# Reshaping a nanobody's interface with the toxin RelE

The target was the addiction module toxin RelE. Every structure and outcome described here was predicted by computer, and none was measured in the laboratory.

Target sequence: MSEPPDPDFYTIEVEPEVRTWLATLSLPDYRAAERFADRLAIDGPAMPFPLASHLGDGLRELRIGPMRVTYWFAPQRRAVLLTVFRKTRMRERDEVLRAQRARKLCEAEHTPADEHALYSRDEEA

Starting nanobody: DVQLQASGGGSVQAGGSLRLSCVASQNITKFRAIGWYRQVPGSQRERVALIYNDLPTIAGSVEGRFTISRDNAKNSIYLQMNNLKPEDSAVYYCRASGRTAYWGQGTQVTVSS

Predicted complex (target, then binder):
Amino acid sequence: MSEPPDPDFYTIEVEPEVRTWLATLSLPDYRAAERFADRLAIDGPAMPFPLASHLGDGLRELRIGPMRVTYWFAPQRRAVLLTVFRKTRMRERDEVLRAQRARKLCEAEHTPADEHALYSRDEEA
Amino acid sequence: DVQLQASGGGSVQAGGSLRLSCVASQNITKFRAIGWYRQVPGSQRERVALIYNDLPTIAGSVEGRFTISRDNAKNSIYLQMNNLKPEDSAVYYCRASGRTAYWGQGTQVTVSS
């Protein structure tokens, strides 16, 4: 059970797909993803384009180079990272639909996704 | 318990500079976030600058004029404030985010035109 978050910052949680993806990254790529997650924790809903954008119906995405990480804001100041995909013209609509389904499942479960160890992995790799 | 001691405030004319210091009673590298907020009477405290997981951030209203830095050996953070404007007048507080938020007592900055 994670401690209550500092009310000035969002807690970043990751669904299994995103956790698996983060574990595959080189150290430089992981550090890039970490900076986006840190900015999201600091700014929350105010995180600006082009770093983040809206996908409709409360779904949003982080824009990390060629990668997109979808997320939504859950109760209690949580930002939950749902799916990840490489941006291409041909797949974006399908990826938005897939992320909407993942959000609905996340919301229906009523339990927090695991807080990813963005604070604990970096120096040991 | 964490204690934060802010200092370095004072009166300065517009265009001037001040450097604020905040000393923590324990190792500052253990905090998820540490930084500076300011408050004008009758308003909410607003974030000015902070270091979050080694990432320094600066509020847009002071970007290019204020710089945050950290000295881990002295358990201190600093806010260098340049080209000060009357609207920068406020009580400046240092804040650390551990299990809960810890606040210093603040230091007054007054910028006259």

Residues are numbered sequentially along each chain, not by an antibody convention.

The starting design sat across an acidic N-terminal loop of the target and a neighboring helix. At the loop, the binder's CDR3 residues R95 and R99 formed salt bridges with target D6 and E3, respectively, and S97 hydrogen-bonded to D6. Framework residues Y37 and R47 held target D8, while binder A33, L50 and Y52 surrounded target F9. At the helix, CDR2 residue Y52 also lay against target D38, A41 and I42, and binder N53 hydrogen-bonded to D38.

Each variant was built on the incumbent, the best design up to that point, and compared with it. All changes were made in the binder.

## 1. L55I

L55I made the design less likely to bind, by the model. The CDR2 leucine had only grazed R35, D38 and I42 on the target helix, and the isoleucine variant could not be placed reliably. Isoleucine branches closer to the backbone, but such faint contacts did not explain the loss. The starting design remained the incumbent.

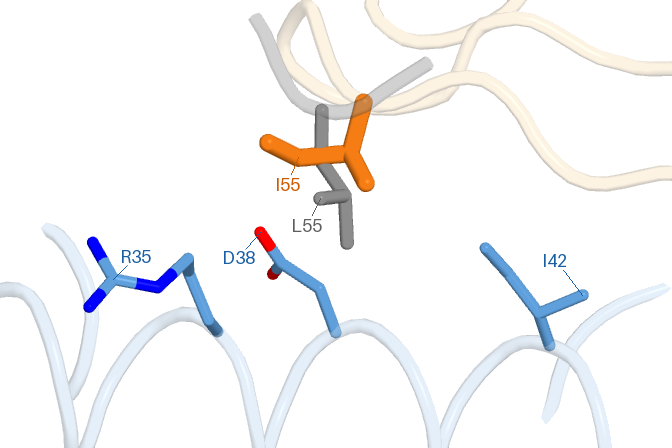
L55I near target R35, D38 and I42, with the old side chain in gray, the new one in orange and target residues in blue. The close-ups each come from a single predicted structure, whose polar contacts are dashed; the text counts only contacts that most of the models share.

## 2. R32Y + A33R

With R32Y + A33R, a far weaker binder was expected. In CDR1, R32 had brushed target E115 and A33 had rested against target F9. The variant's position was uncertain. A long, charged arginine may have fitted poorly beside the F9 ring, though losing the charge at 32 could also have mattered. Neither change was kept.

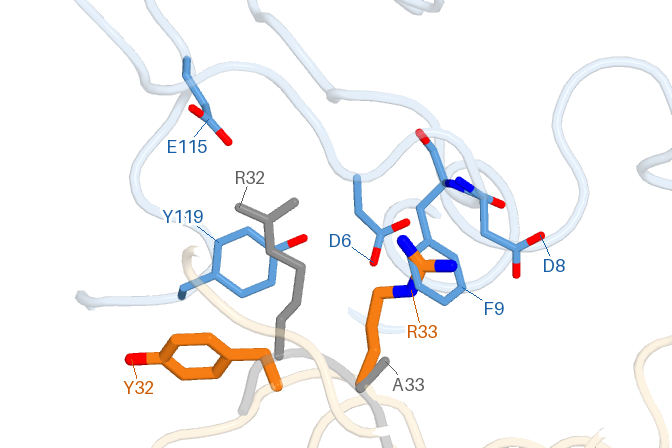
R32Y + A33R laid onto the earlier design's pose, with target D6, D8, F9, E115 and Y119.

## 3. R32Y + T57D

R32Y + T57D was expected to be a weaker binder and was dropped. Binder R32 had been at the edge of target E115, and CDR2 residue T57 at the edge of target I42. No dependable arrangement emerged for the variant. Together the changes made the binder more negative, which plausibly suited this acidic surface poorly.

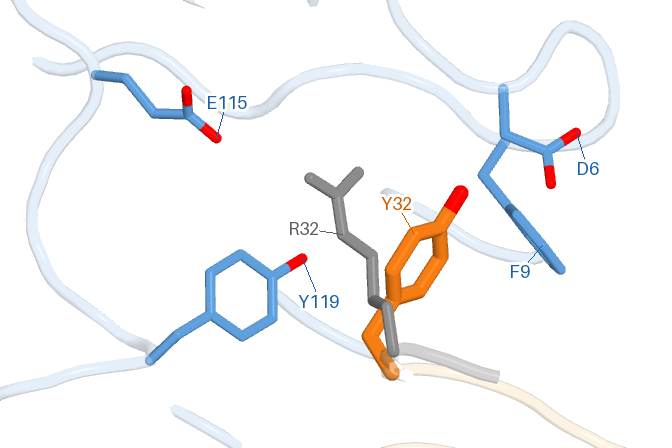
R32Y laid onto the earlier design's pose, with target D6, F9, E115 and Y119.

## 4. A33P

A33P left the design much less likely to bind, by the model. Alanine had fitted against target F9, whereas the proline variant had no trustworthy placement. Proline restricts the backbone and removes its amide hydrogen, so it may have distorted the end of CDR1. Alanine stayed.

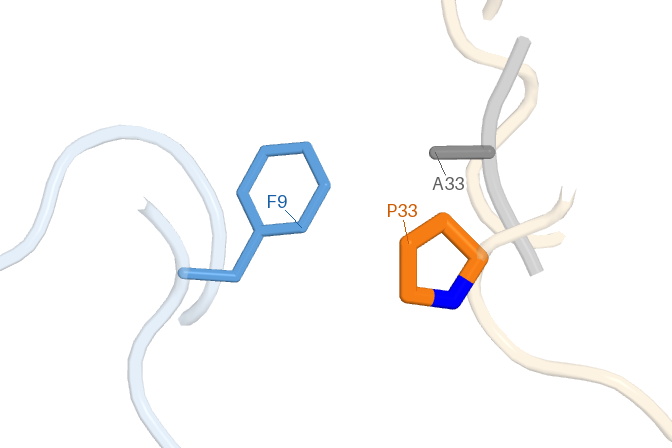
A33P beside target F9.

## 5. P56I + R95K

P56I + R95K was expected to be a far stronger binder and became the incumbent. In CDR3, R95 had formed a salt bridge with target D6 while merely lying against D8; K95 bridged to both aspartates. Position 56 made no lasting contact before or after, but nearby binder L55 now rested on target D38 and I42, and binder L50 reached I42. Binder R47 lost its hydrogen bond to the target D8 backbone.

Lysine may have fitted the aspartate pair better, and removing proline may have let CDR2 settle against the helix. Their contributions could not be separated.

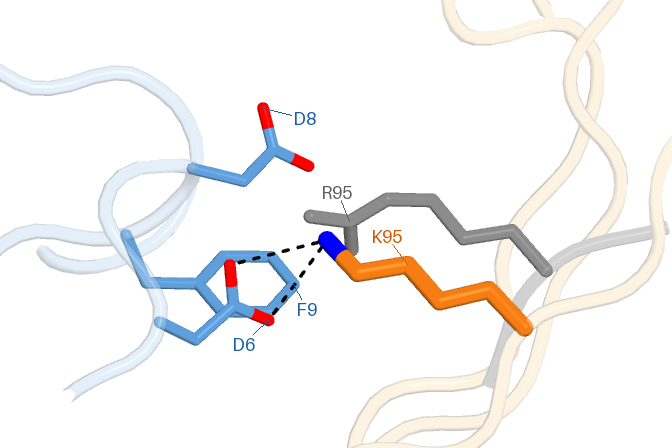
R95K with target D6, D8 and F9.

## 6. Y52F + S97W

The model rated Y52F + S97W far less likely to bind, so it was discarded. Lacking tyrosine's hydroxyl, binder F52 kept target F9, D38 and I42 but lost A41. Binder W97 retained the hydrogen bond to target D6 and also pressed against D6 and F9. However, the nanobody shifted, and target D8 lost its packing with Y37 and its salt bridge with R47. The bulky tryptophan may have displaced the binder, though neither change was tested alone.

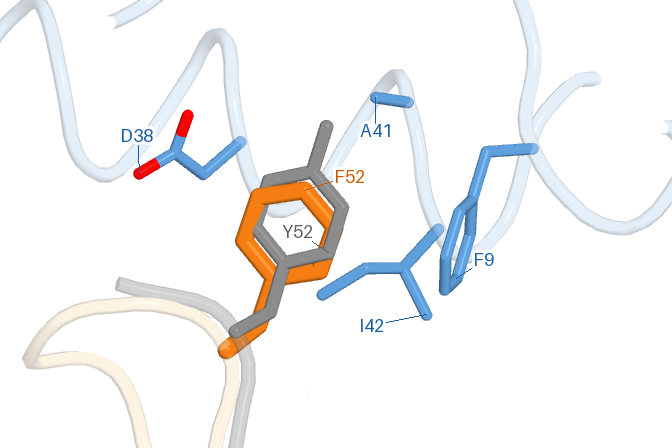
Y52F with target F9, D38, A41 and I42.

## 7. G98Y

G98Y was about as likely to bind as the incumbent, by the model. The CDR3 glycine had made no regular contact, and tyrosine only skimmed target A117, L118 and Y119. Binder S97 and R99 gained contacts with target D6, while binder L55 lost target I42. These effects may have offset one another, and the change was not adopted here.

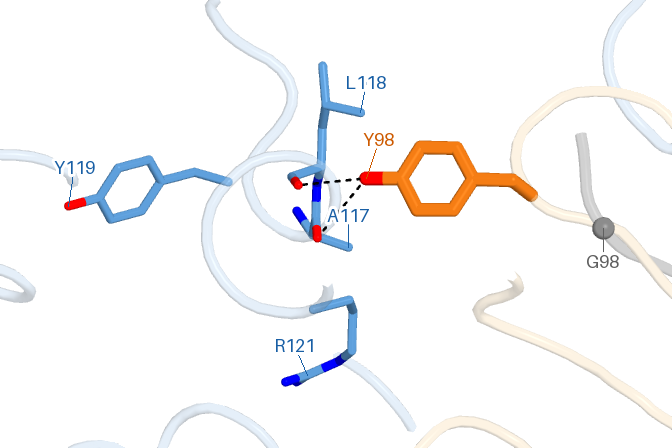
G98Y near target A117, L118, Y119 and R121.

## 8. L55F + A101V

A weaker binder was expected from L55F + A101V. Binder L55 had covered target D38, R39 and I42, but phenylalanine gave up D38. CDR3 position 101 touched target D6 as either alanine or valine. The nanobody moved, separating its L50 from target I42 and breaking the bridge from its K95 to target D8. Extra bulk at either site may have caused the shift, and the incumbent stood.

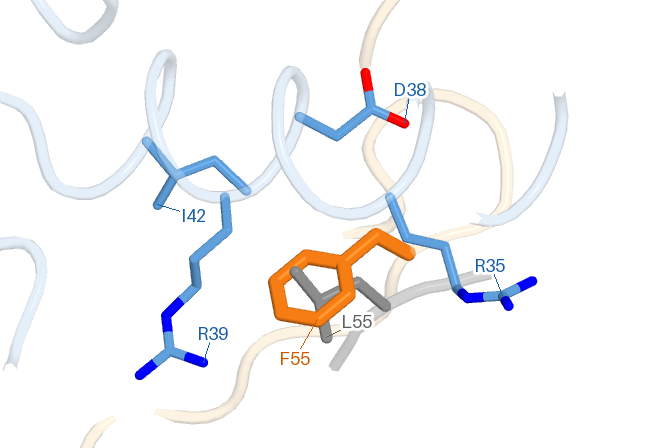
L55F with target R35, D38, R39 and I42.

## 9. A33Y + L50K

A33Y + L50K was much less likely to bind, by the model, and was set aside. Binder A33 and L50 had both touched target F9, with L50 also meeting I42. The variant could not be positioned with confidence. Tyrosine may have crowded the F9 ring, while lysine would have brought a charge into a hydrophobic patch.

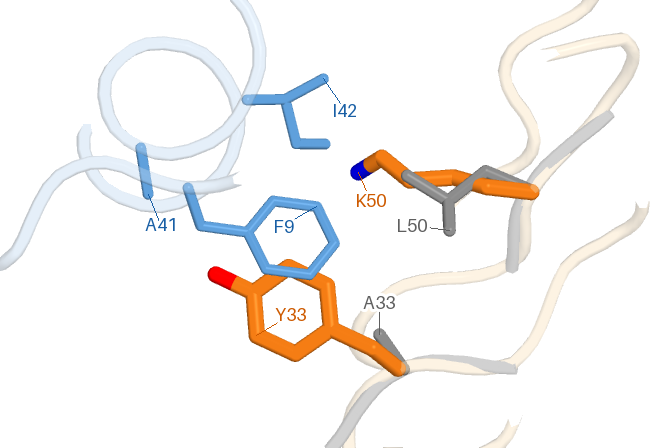
A33Y + L50K laid onto the earlier design's pose, with target F9, A41 and I42.

## 10. L55I

L55I, now made in the design carrying I56 and K95, was expected to be a stronger binder and took over as the incumbent. Isoleucine lay against target D38, R39 and I42, just as leucine had, so the contacts alone did not explain the gain. The same change had hurt in variant 1, when position 55 hardly reached the helix. Its shape perhaps helped only once CDR2 sat closer.

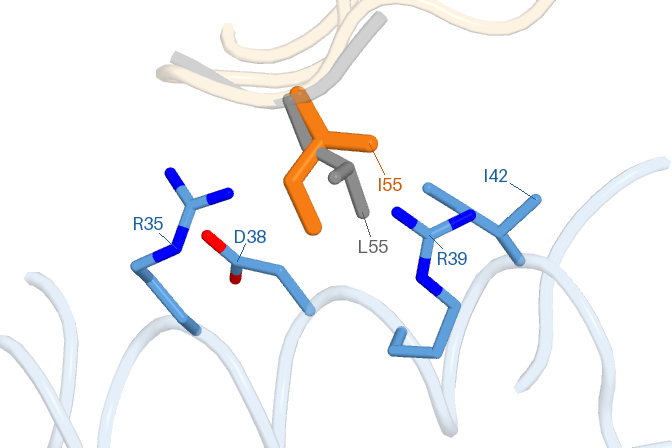
L55I with target R35, D38, R39 and I42.

## 11. T57V + G98Y

By the model, T57V + G98Y was more likely to bind, and both changes were carried forward. Binder T57 had only brushed target R39 and I42. Valine, which has a methyl in place of threonine's hydroxyl, settled against the hydrophobic I42. Y98 made no persistent contact, but binder R32 gained a salt bridge with target E115, and binder S97 and R99 nestled against target D6 and P5, respectively.

G98Y had been neutral alone, which hinted that valine mattered, but that comparison involved a different incumbent.

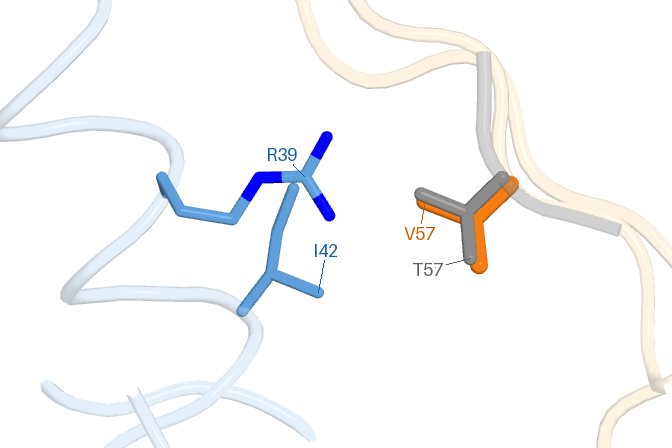
T57V with target R39 and I42.

## 12. I55F + Y98R

I55F + Y98R was expected to be a far weaker binder and was rejected. Binder F55 kept isoleucine's helix contacts and added target R35, while R98, like the tyrosine, found no regular partner. Binder T100 gained a hydrogen bond to target E3. Against that, the bridge from binder R32 to target E115 broke, and binder L50 and Y52 lost target I42 and A41, respectively. As in variant 8, the ring may have eased its neighbors off the helix, though Y98R could have contributed.

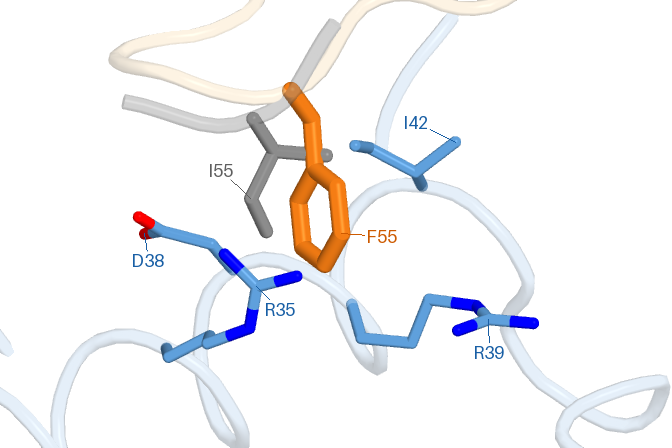
I55F with target R35, D38, R39 and I42.

## 13. V57I

V57I left the expected binding strength essentially unchanged, so valine stayed. Although larger, isoleucine did not maintain valine's contact with target I42. Binder R32 gained target L118, while binder R47 lost its bridge to target D8 and binder Y52 lost target A41. The contacts did not explain why these losses cost so little.

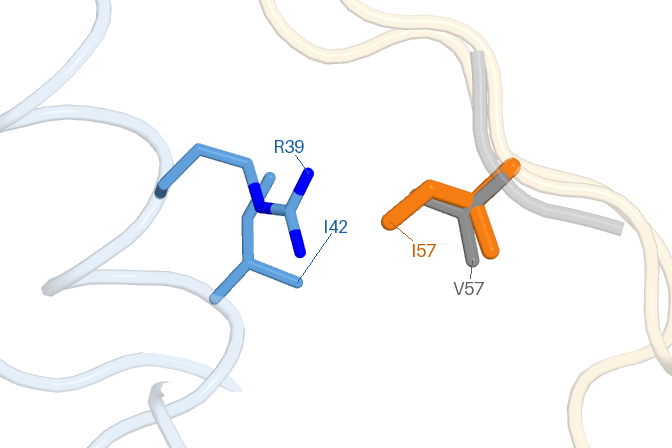
V57I near target R39 and I42.

## 14. Y52H + I55S

With Y52H + I55S, the design was far less likely to bind, by the model. Binder Y52 had spanned target F9 and the helix, and binder I55 had covered target D38, R39 and I42. No reliable placement was found for the variant. Both replacements were smaller and more polar, probably stripping away much of the hydrophobic contact surface. Neither was retained.

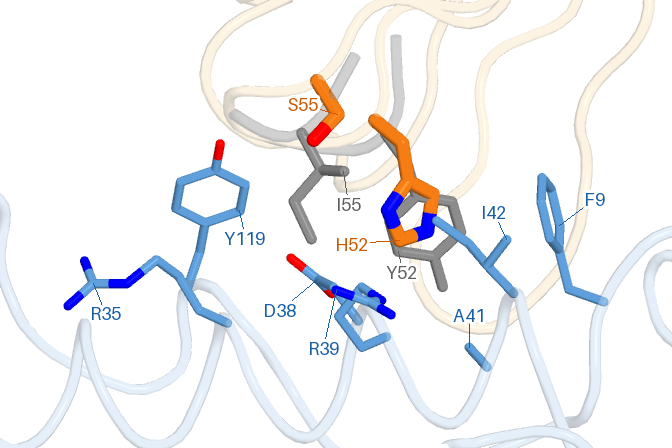
Y52H + I55S with target F9, R35, D38, R39, A41, I42 and Y119.

## 15. N53Y + V57T

N53Y + V57T was expected to be a much weaker binder, and the incumbent held. Binder N53 had hydrogen-bonded to target D38, but tyrosine lay against target R121 instead. Threonine at 57 again only grazed target R39 and I42. Binder R32 and R99 both lost salt bridges with target E115. Giving up polar and hydrophobic holds on the helix together probably contributed.

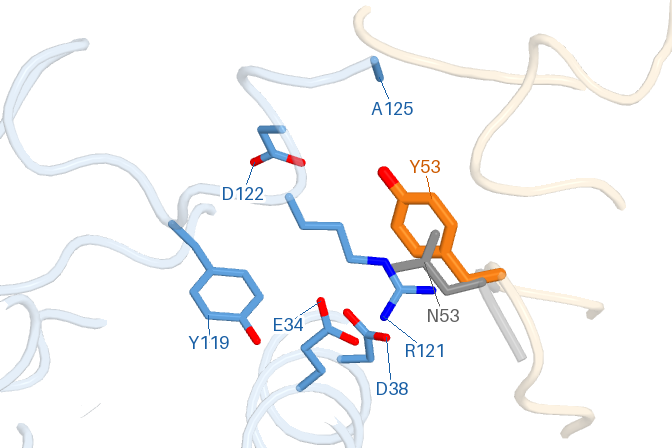
N53Y with target E34, D38, Y119, R121, D122 and A125.

## 16. I55R + V57I

The model made I55R + V57I far less likely to bind, and it went no further. Binder R55 only skimmed target R35, D38 and R39 and lost I42, which binder I57 did reach this time. Binder T100 gained a hydrogen bond to target E3, but binder L50 and R99 lost target I42 and P5, respectively. Since V57I alone had been neutral, arginine was the likely cause, perhaps because it put a positive charge beside the target's arginines.

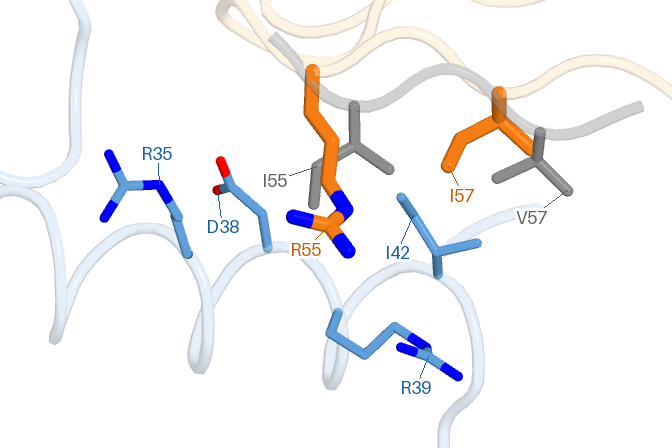
I55R + V57I with target R35, D38, R39 and I42.

## 17. R32D

R32D was expected to be a weaker binder and was not kept. Arginine had formed a salt bridge with target E115, whereas the short, like-charged aspartate found no stable partner. Binder Y52, S97 and R99 also lost packing against target A41, D6 and P5, respectively. The charge reversal seemed to loosen the interface beyond CDR1.

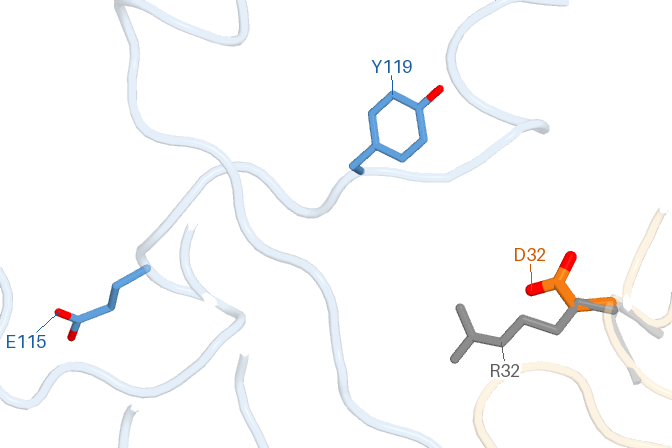
R32D near target E115 and Y119.

## The best design and what RelE asks of a binder

Variant 11 was the best overall, carrying L55I + P56I + T57V + R95K + G98Y. It was expected to be a far stronger binder than the starting design, and its interface was modelled with confidence.

Final nanobody: DVQLQASGGGSVQAGGSLRLSCVASQNITKFRAIGWYRQVPGSQRERVALIYNDIIVIAGSVEGRFTISRDNAKNSIYLQMNNLKPEDSAVYYCKASYRTAYWGQGTQVTVSS

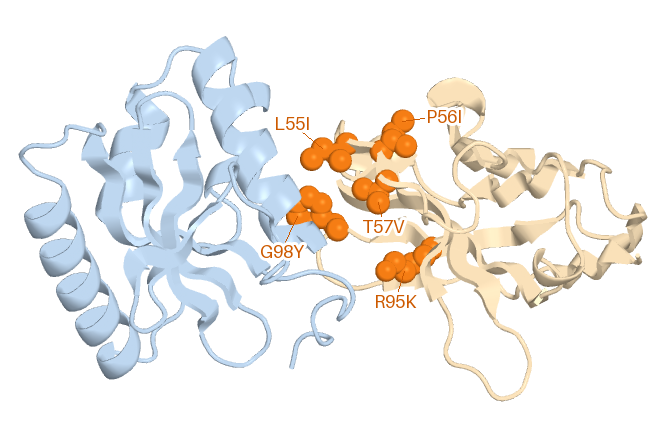
The whole final complex, with the target in pale blue, the binder in pale orange and side chains that differ from the start as orange spheres.

At the target's acidic loops, the predictions favored positive charges and hydrogen-bond donors. Binder K95 bridged target D6 and D8, supported by S97 at D6 and by Y37 and R47 at D8. Binder R32 and R99 paired with target E115.

Around target F9 and the helix, they favored close-fitting, largely hydrophobic side chains: small A33, aromatic Y52, and aliphatic L50, I55 and V57. Polar partners bordered this patch, with binder N53 meeting target D38 and binder D54 meeting target R35. I56 and Y98 arrived in successful pairs but made no lasting contacts, so their own value remained uncertain.

The predictions argued against an acidic residue at binder position 32 and proline at 33. Less directly, because they came in pairs, they disfavored bulk at 33, 53 or 97, charge at 50, and aromatic, charged or small polar residues at 55. Even the modest swap of leucine for isoleucine at 55 was favored only in a design whose CDR2 already lay against the helix.